A tryptophan on a helix of the target, a bacterial type 11 methyltransferase, lay among acidic side chains and loops at the site where a nanobody was modelled.

Target sequence: MKSIHYILFALCLYTCGTNASAQTRYLNKAGDPNGIDKWYMGRQIAHVMSHFGIEWLERPEREFEENTTTLIKNLQLQPGMNVADIGAGSGYHSRLISKQIEKGKVYAVDVEPIMLVYLKQRIVQENLQNIVPVLGTISSVSLPNESVDMMLLVDVYHEFSYPYEMSQSMFNALKPNGKLVLVEFRAEDESVPIKTIHKMSEAQAVKELKAVGFRLEKNMKNLPWQHCMIFIKE

Starting nanobody: ELQLVESGGGLVQAGGSLTVSCAASGFPVNYFLMHWSRQAPGKERELVATIRIDGKTEYADTVKGRFTISRDNAKNTLYLQMNSLKPEDTAMYYCARDPYARVGSYYWGQGTQVTVSG

The predicted pose of the binder on its target:
């Protein structure tokens, strides 16, 4: 009689614990109407920008608001590096990276096929021979394991509908000691004229990326409105 | 070219119904948060109704249960069905596209006047 009680009790605890843990990764909960009513680790996920938002990506004041020159300098790009531009959109950053790495390659990843059409047009127009368009998915950057030295994410991480799975795919695609550079509008700064749901705090970014094995190396404090958080895969 | 053109406003008796429309061009209405707002003479503009990209709707307390926001994606048109109208609903009605990321940079139409006589 005692042996049967222990077996049944152990099976119940094992089964119940496993199911409860799996069901809590993402929570469906109402929130900001600019979100998707989905929460990850206490943060509501923002709705992704469609290709009809391309005027935002190519706005003339972007250099002033984001200081792209300083951002590119922060990356410390070297000739021959392989760099992924995640959520590349129309290739705004990809073209700047391309010019810094000479014989290296920029893997310009986007989940929207039409964005890659705009990118290919830019590649032809600017003769950018070392940019490789890549079609990702909502859960994968679609890059080979240990294939890139660095990944750049500008204003895109907060929109991932599956941030855990995407972060795992990014971790796997980075070489050992590879770097993930996360650029997000500062949630800590009320003077930044960006909607709260499109901002991210350093603390939240550290929490989310640590869950998949990244460590924050530093946050460069030299952009007008944004964090420049350098995470490392050790 | 982005454009929002409201129509269907007019004079209606209290307790009556009216539908206003907003024809959009330059973007699909289902790709953005879309709003109806209104401005009575001497008052600030107030948000009346919102339709989200996924189609869920939200309403100001003053119109909840009486007004319905909807869209027709094939016609690229936003609607506001207004029932049980009150004199307090008298206003210029505007449709708006919510800005993607920047605070306060709405795209507005020219408005359509709704007048409710008591």
């Amino acid at each position: 009689m005692k042996s049967i009680h222990y077996i049944l009790f152990a099976l119940c605890l094992y089964t119940c614990g496993t199911n409860a843990s799996a069901q809590t990764r993402y929570l469906n909960k109402a929130g900001d109407p600019n979100g998707i009513d989905k929460w990850y680790m206490g943060r509501q996920i923002a709705h992704v920008m469609s290709h009809f938002g391309i005027e935002w990506l190519e706005r003339p004041e972007r250099e002033f608001e984001e200081n792209t020159t300083t951002l590119i300098k922060n990356l410390q790009l070297q000739p021959g590096m392989n760099v992924a531009d995640i959520g590349a959109g129309s290739g705004y950053h990809s073209r700047l990276i391309s010019k810094q790495i000479e014989k290296g390659k920029v893997y310009a990843v986007d989940v929207e096929p039409i964005m890659l059409v705009y990118l290919k047009q830019r590649i032809v127009q600017e003769n950018l021979q070392n940019i490789v368009p890549v079609l990702g998915t909502i859960s994968s950057v679609s890059l080979p394991n240990e294939s890139v030295d660095m990944m750049l994410l500008v204003d895109v991480y907060h929109e991932f509908s599956y941030p855990y799975e995407m972060s795992q795919s990014m971790f796997n695609a980075l070489k050992p000691n590879g770097k993930l550079v996360l650029v997000e509008f500062r949630a800590e700064d009320e003077s930044v004229p960006i909607k709260t749901i499109h901002k991210m705090s350093e603390a939240q970014a550290v929490k989310e990326l640590k869950a998949v094995g990244f460590r924050l190396e530093k946050n460069m404090k030299n952009l007008p409105w944004q964090h420049c958080m350098i995470f490392i895969k050790e | 070219e982005l454009q929002l053109v409201e129509s269907g406003g007019g004079l209606v008796q209290a307790g009556g119904s009216l539908t206003v429309s907003c024809a959009a061009s330059g973007f699909p209405v289902n790709y953005f948060l879309m709003h109806w707002s209104r401005q009575a003479p001497g008052k600030e503009r107030e948000l009346v109704a919102t339709i989200r990209i996924d189609g869920k709707t939200e309403y100001a307390d003053t119109v909840k249960g009486r007004f319905t926001i909807s869209r027709d994606n094939a016609k690229n048109t936003l609607y506001l069905q207004m029932n049980s109208l009150k004199p307090e609903d008298t206003a210029m009605y505007y449709c708006a596209r919510d800005p993607y990321a920047r605070v306060g940079s709405y795209y507005w139409g020219q408005g359509t006047q709704v007048t409710v006589s008591g």

Every structure here was predicted, and every outcome reflects a computed assessment of the interface rather than a measurement. Residues are numbered sequentially along each chain, not by an antibody scheme.

That tryptophan, W56, faced the nanobody's third binding loop, CDR3, as did the target's P193–H198 stretch. CDR1 rested on target F52, P33 and N34, while CDR2 reached target D37 and H47. Each candidate was made by mutating the parent sequence, meaning the best nanobody up to that point.

## Candidate 1: G26A+A101G

G26A+A101G scored far below the starting sequence. No reliable binding arrangement emerged, so the new contacts could not be read. Binder G26 had only grazed target F52, whereas A101 had sat against target W56, I194 and H198. Glycine at 101 may have removed packing and loosened CDR3, but the two mutations were not separated.

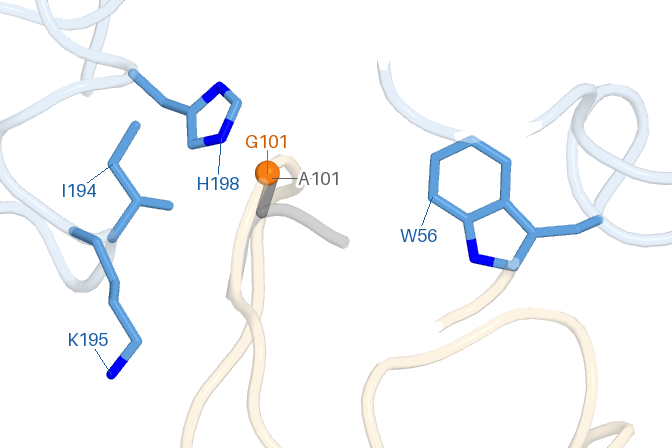
A101G is shown with the old side chain in gray, the new in orange, and target W56, I194, K195 and H198 in blue. These views use one predicted model apiece and draw its polar contacts as dashes; the text goes by what most predictions agree on, which may be fewer bonds.

## Candidate 2: E58Q+A101W

E58Q+A101W was a better predicted binder and became the parent sequence. Binder W101 kept alanine's contacts, including the backbone hydrogen bond with target K195, and extended to target D155, H158 and F185. Binder Q58 settled against target P33, which glutamate had only brushed. Nearby, binder Y100 shifted from target W56 toward V48 and M49. The large indole ring plausibly filled space that alanine left empty, although either mutation could have supplied the gain.

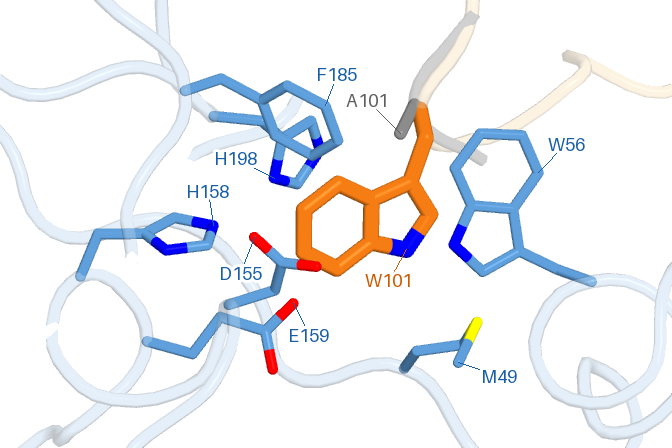
A101W is shown among target M49, W56, D155, H158, F185 and H198.

## Candidate 3: P99V

P99V scored above the parent sequence and was carried forward. Proline had scarcely reached target K195, and valine made no lasting target contact. Its neighbors changed instead: binder Y100 gained packing on target G53 and W56 while leaving V48, and binder W101 reached target M49. The salt bridge from binder R97 to target E55 disappeared. Removing proline's backbone constraint may have let the aromatic residues seat better.

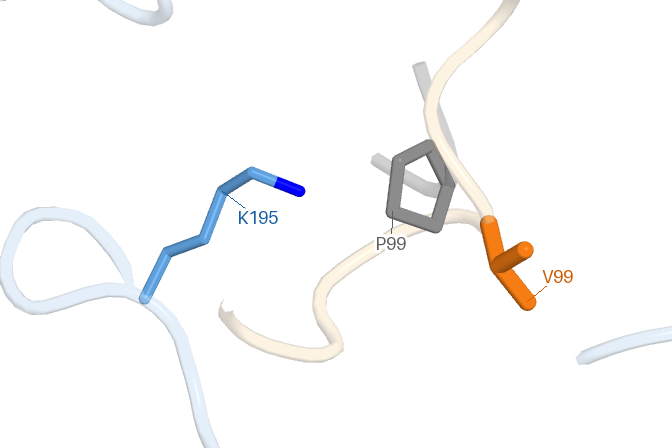
P99V is shown near target K195.

## Candidate 4: Y31Q

With Y31Q, the nanobody was a poorer predicted binder. Tyrosine had lain against target S50 and F52, and glutamine retained only F52. A flat ring probably covered this patch better than a flexible polar chain.

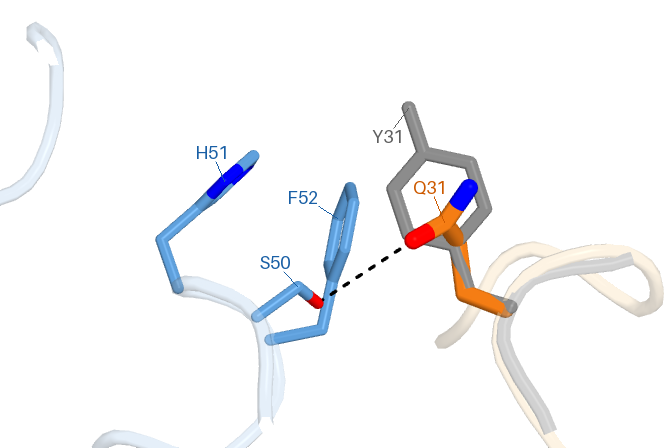
Y31Q is shown beside target S50, H51 and F52.

## Candidate 5: Y100W

Y100W scored far below the parent sequence. Tryptophan preserved the packing on target M49, G53 and W56 and added F52, but lost tyrosine's hydrogen bonds to target E55 and the F52 backbone. Extra ring surface apparently could not replace a well-placed hydroxyl.

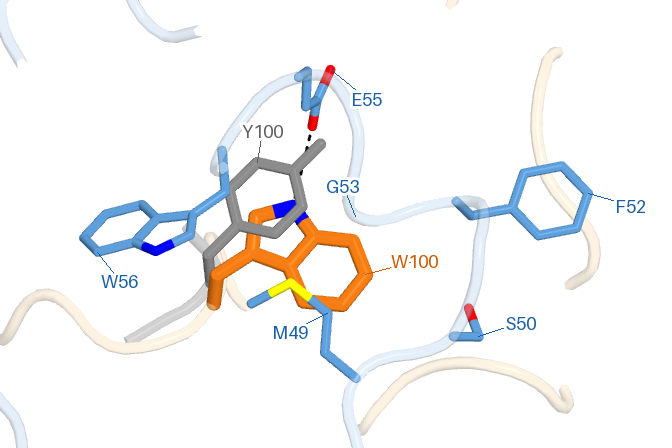
Y100W is shown with target M49, F52, G53, E55 and W56.

## Candidate 6: K56S

K56S made a much poorer predicted binder. This CDR2 lysine had formed a salt bridge with target D37, while the short, neutral serine found no stable partner. The positive charge may have been especially useful because the binder's own acidic D54 also lay near that aspartate.

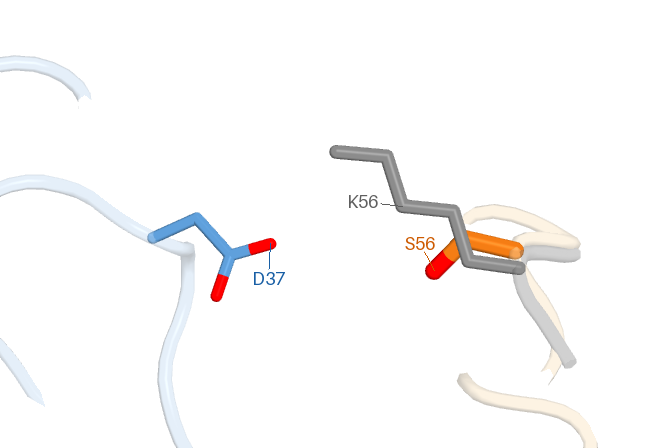
K56S is shown next to target D37.

## Candidate 7: L33E+R102Y

The pair L33E+R102Y scored far below the parent sequence. Glutamate largely gave up leucine's packing on target P33 and N34, and binder Q58 also left target P33. At binder position 102, salt bridges with target E61 and E65 gave way to hydrogen bonds with target R59 and E65, and packing moved from target W56 to E65 and I194. With both regions altered, this candidate alone could not assign the loss.

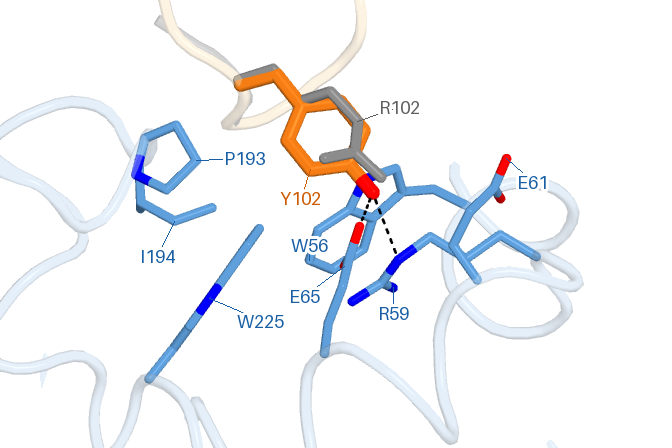
R102Y is shown among target W56, R59, E61, E65 and I194.

## Candidate 8: L33T+R52S

L33T+R52S was a poorer predicted binder. Threonine replaced leucine's packing with a hydrogen bond to target N34. Serine still touched target P33 but lacked arginine's salt bridge to target D37. Binder D54 moved clear of that aspartate and hydrogen-bonded to target H47, yet these changes seemingly did not offset the lost packing, the lost charge pair, or both.

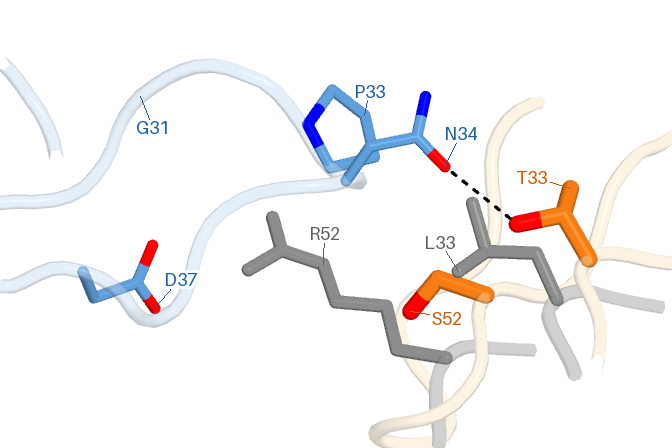
L33T+R52S is shown with target G31, P33, N34 and D37.

## Candidate 9: W101P

W101P scored far below the parent sequence. Proline kept contact with target W56, I194 and H198, and the backbone link to K195 remained, but it no longer reached target M49, D155, H158, E159 or F185. Binder Y100 shifted toward target E159 and H198, losing its backbone hydrogen bond to K195. The result suggested that filling this pocket mattered, though proline's rigidity may also have hurt.

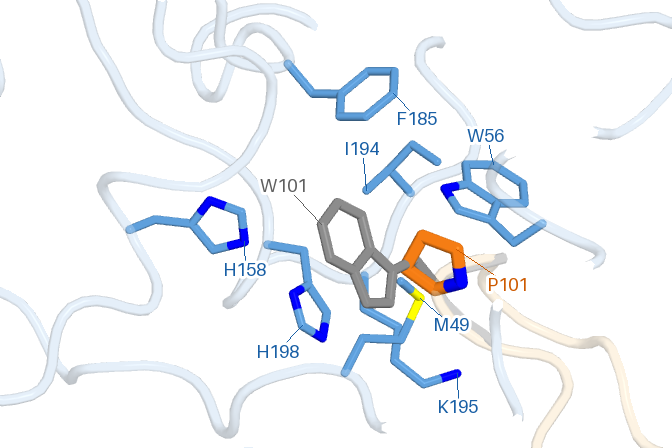
W101P is shown among target M49, W56, H158, F185, I194 and H198.

## Candidate 10: R52K

R52K gave a poorer predicted binder. Like arginine, lysine leaned on target P33 and paired with target D37, so the contacts did not explain the drop. Arginine's broad, flat guanidinium group may simply have offered better geometry.

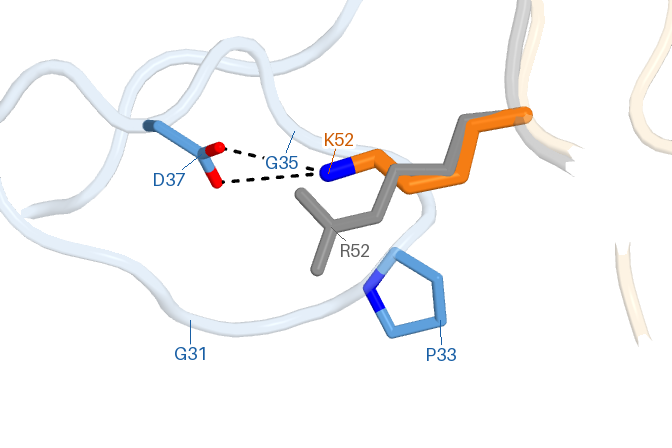
R52K is shown beside target G31, P33, G35 and D37.

## Candidate 11: G104N

G104N scored above the parent sequence and took its place. Neither glycine nor asparagine at this CDR3 position touched the target consistently, leaving the gain without a direct explanation. Glycine allows unusual backbone freedom, so replacing it may have steadied the loop.

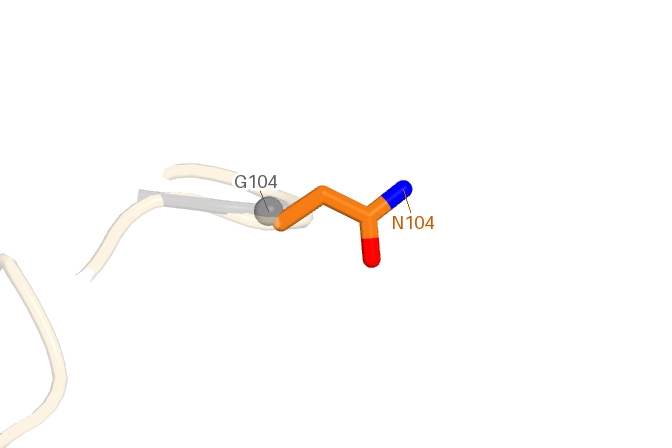
G104N is shown with no target residue close enough to draw.

## Candidate 12: L33E

On its own, L33E was a much poorer predicted binder. Leucine's packing on target P33 and N34 dwindled to a glancing contact with N34. Binder Q58 again left target P33, and binder R102 lost a backbone hydrogen bond to target K195. A carboxylate is costly to remove from water and probably suited the nonpolar proline ring badly. This mutation could have accounted for the drop in candidate 7.

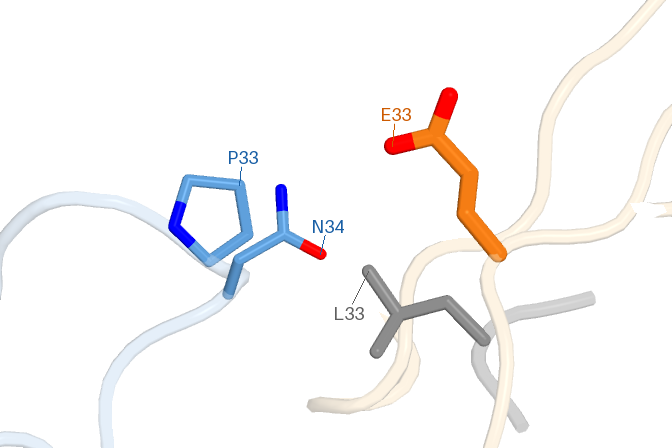
L33E is shown facing target P33 and N34.

## Candidate 13: L33W

The L33W candidate scored far below the parent sequence. Tryptophan still lay against target P33 and N34, and binder Y100 gained a hydrogen bond to the target F52 backbone. However, binder R52 lost its links to target G35 and D37, and binder I53 left target H47. The bulky ring may have crowded CDR2, suggesting that size mattered here as well as hydrophobicity.

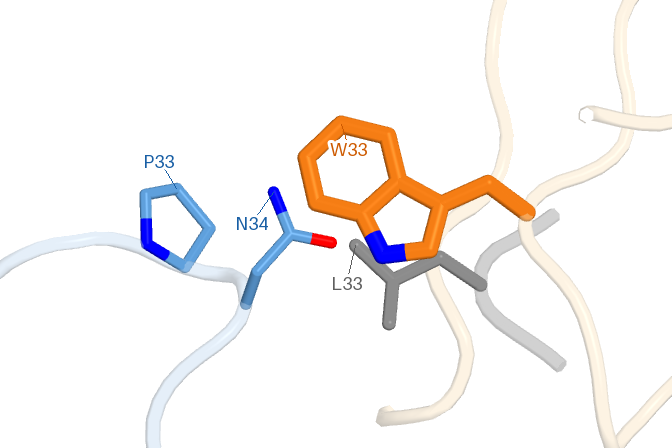
L33W is shown against target P33 and N34.

## Candidate 14: Q58N+W101P

Q58N+W101P produced a much poorer predicted binder. Asparagine, one carbon shorter than glutamine, no longer reached target P33, and proline again vacated much of the tryptophan's pocket. Binder Y100 also traded its hydrogen bond with target E55 for one with E159. Because W101P had already caused a large drop alone, the cost of Q58N remained unknown.

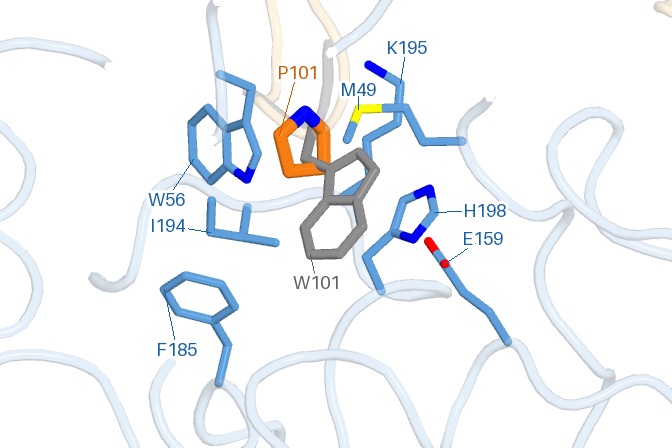
W101P is shown with target M49, W56, E159, F185, I194 and H198.

## Candidate 15: V103I

V103I scored about level with the parent sequence and was not kept. Isoleucine preserved the backbone hydrogen bond with target P193 and the packing on P193 and I194, though not on K195. Either branched side chain seemed adequate along this target loop.

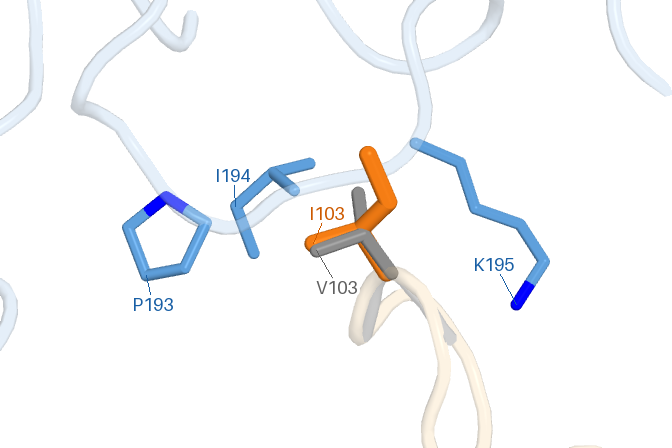
V103I is shown alongside target P193, I194 and K195.

## Candidate 16: R102Y

Alone, R102Y was about as good a predicted binder as the parent sequence, which stayed in place. Arginine had formed salt bridges with target E61 and E65, but lay near the like-charged target R59. Tyrosine hydrogen-bonded to E65, kept contact with target W56 and K195, and added packing on target E65, I194 and W225. Broader packing and less repulsion may have balanced the lost salt bridges, which further implicated L33E in candidate 7.

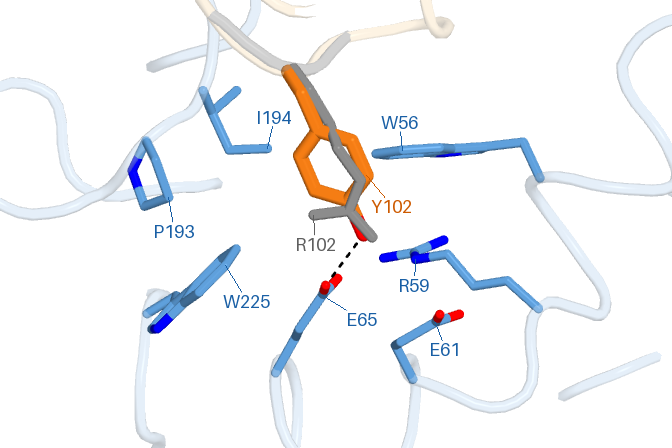
R102Y is shown with target W56, R59, E61, E65, I194 and W225.

## The resulting nanobody

The best design was candidate 11, carrying E58Q+P99V+A101W+G104N. It was a far better predicted binder than the start, with a confidently modelled interface.

Final sequence: ELQLVESGGGLVQAGGSLTVSCAASGFPVNYFLMHWSRQAPGKERELVATIRIDGKTQYADTVKGRFTISRDNAKNTLYLQMNSLKPEDTAMYYCARDVYWRVNSYYWGQGTQVTVSG

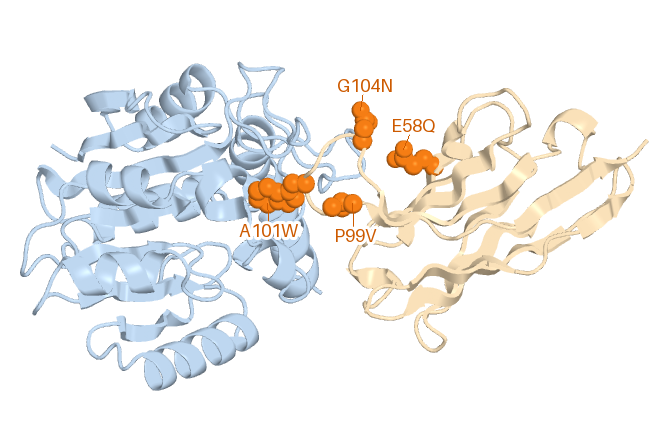
The final complex is shown with the target in pale blue, the binder in pale orange, and the side chains that differ from the start as orange spheres.

The predictions favored an aromatic pair in CDR3: tryptophan at 101 to fill the pocket lined by target W56, H158, F185 and H198, and tyrosine at 100 to combine packing with hydrogen bonding. Binder V99 and N104 helped without lasting target contact, perhaps by shaping the loop. Position 102 accepted arginine or tyrosine, and 103 accepted valine or isoleucine.

Elsewhere, the predictions favored binder Y31 over target S50 and F52, a medium-sized nonpolar leucine at 33 against target P33 and N34, and positively charged R52 and K56 beside target D37. They disfavored glutamine at 31, an acidic or bulky residue at 33, lysine at 52, loss of charge at 56, tryptophan at 100 and proline at 101.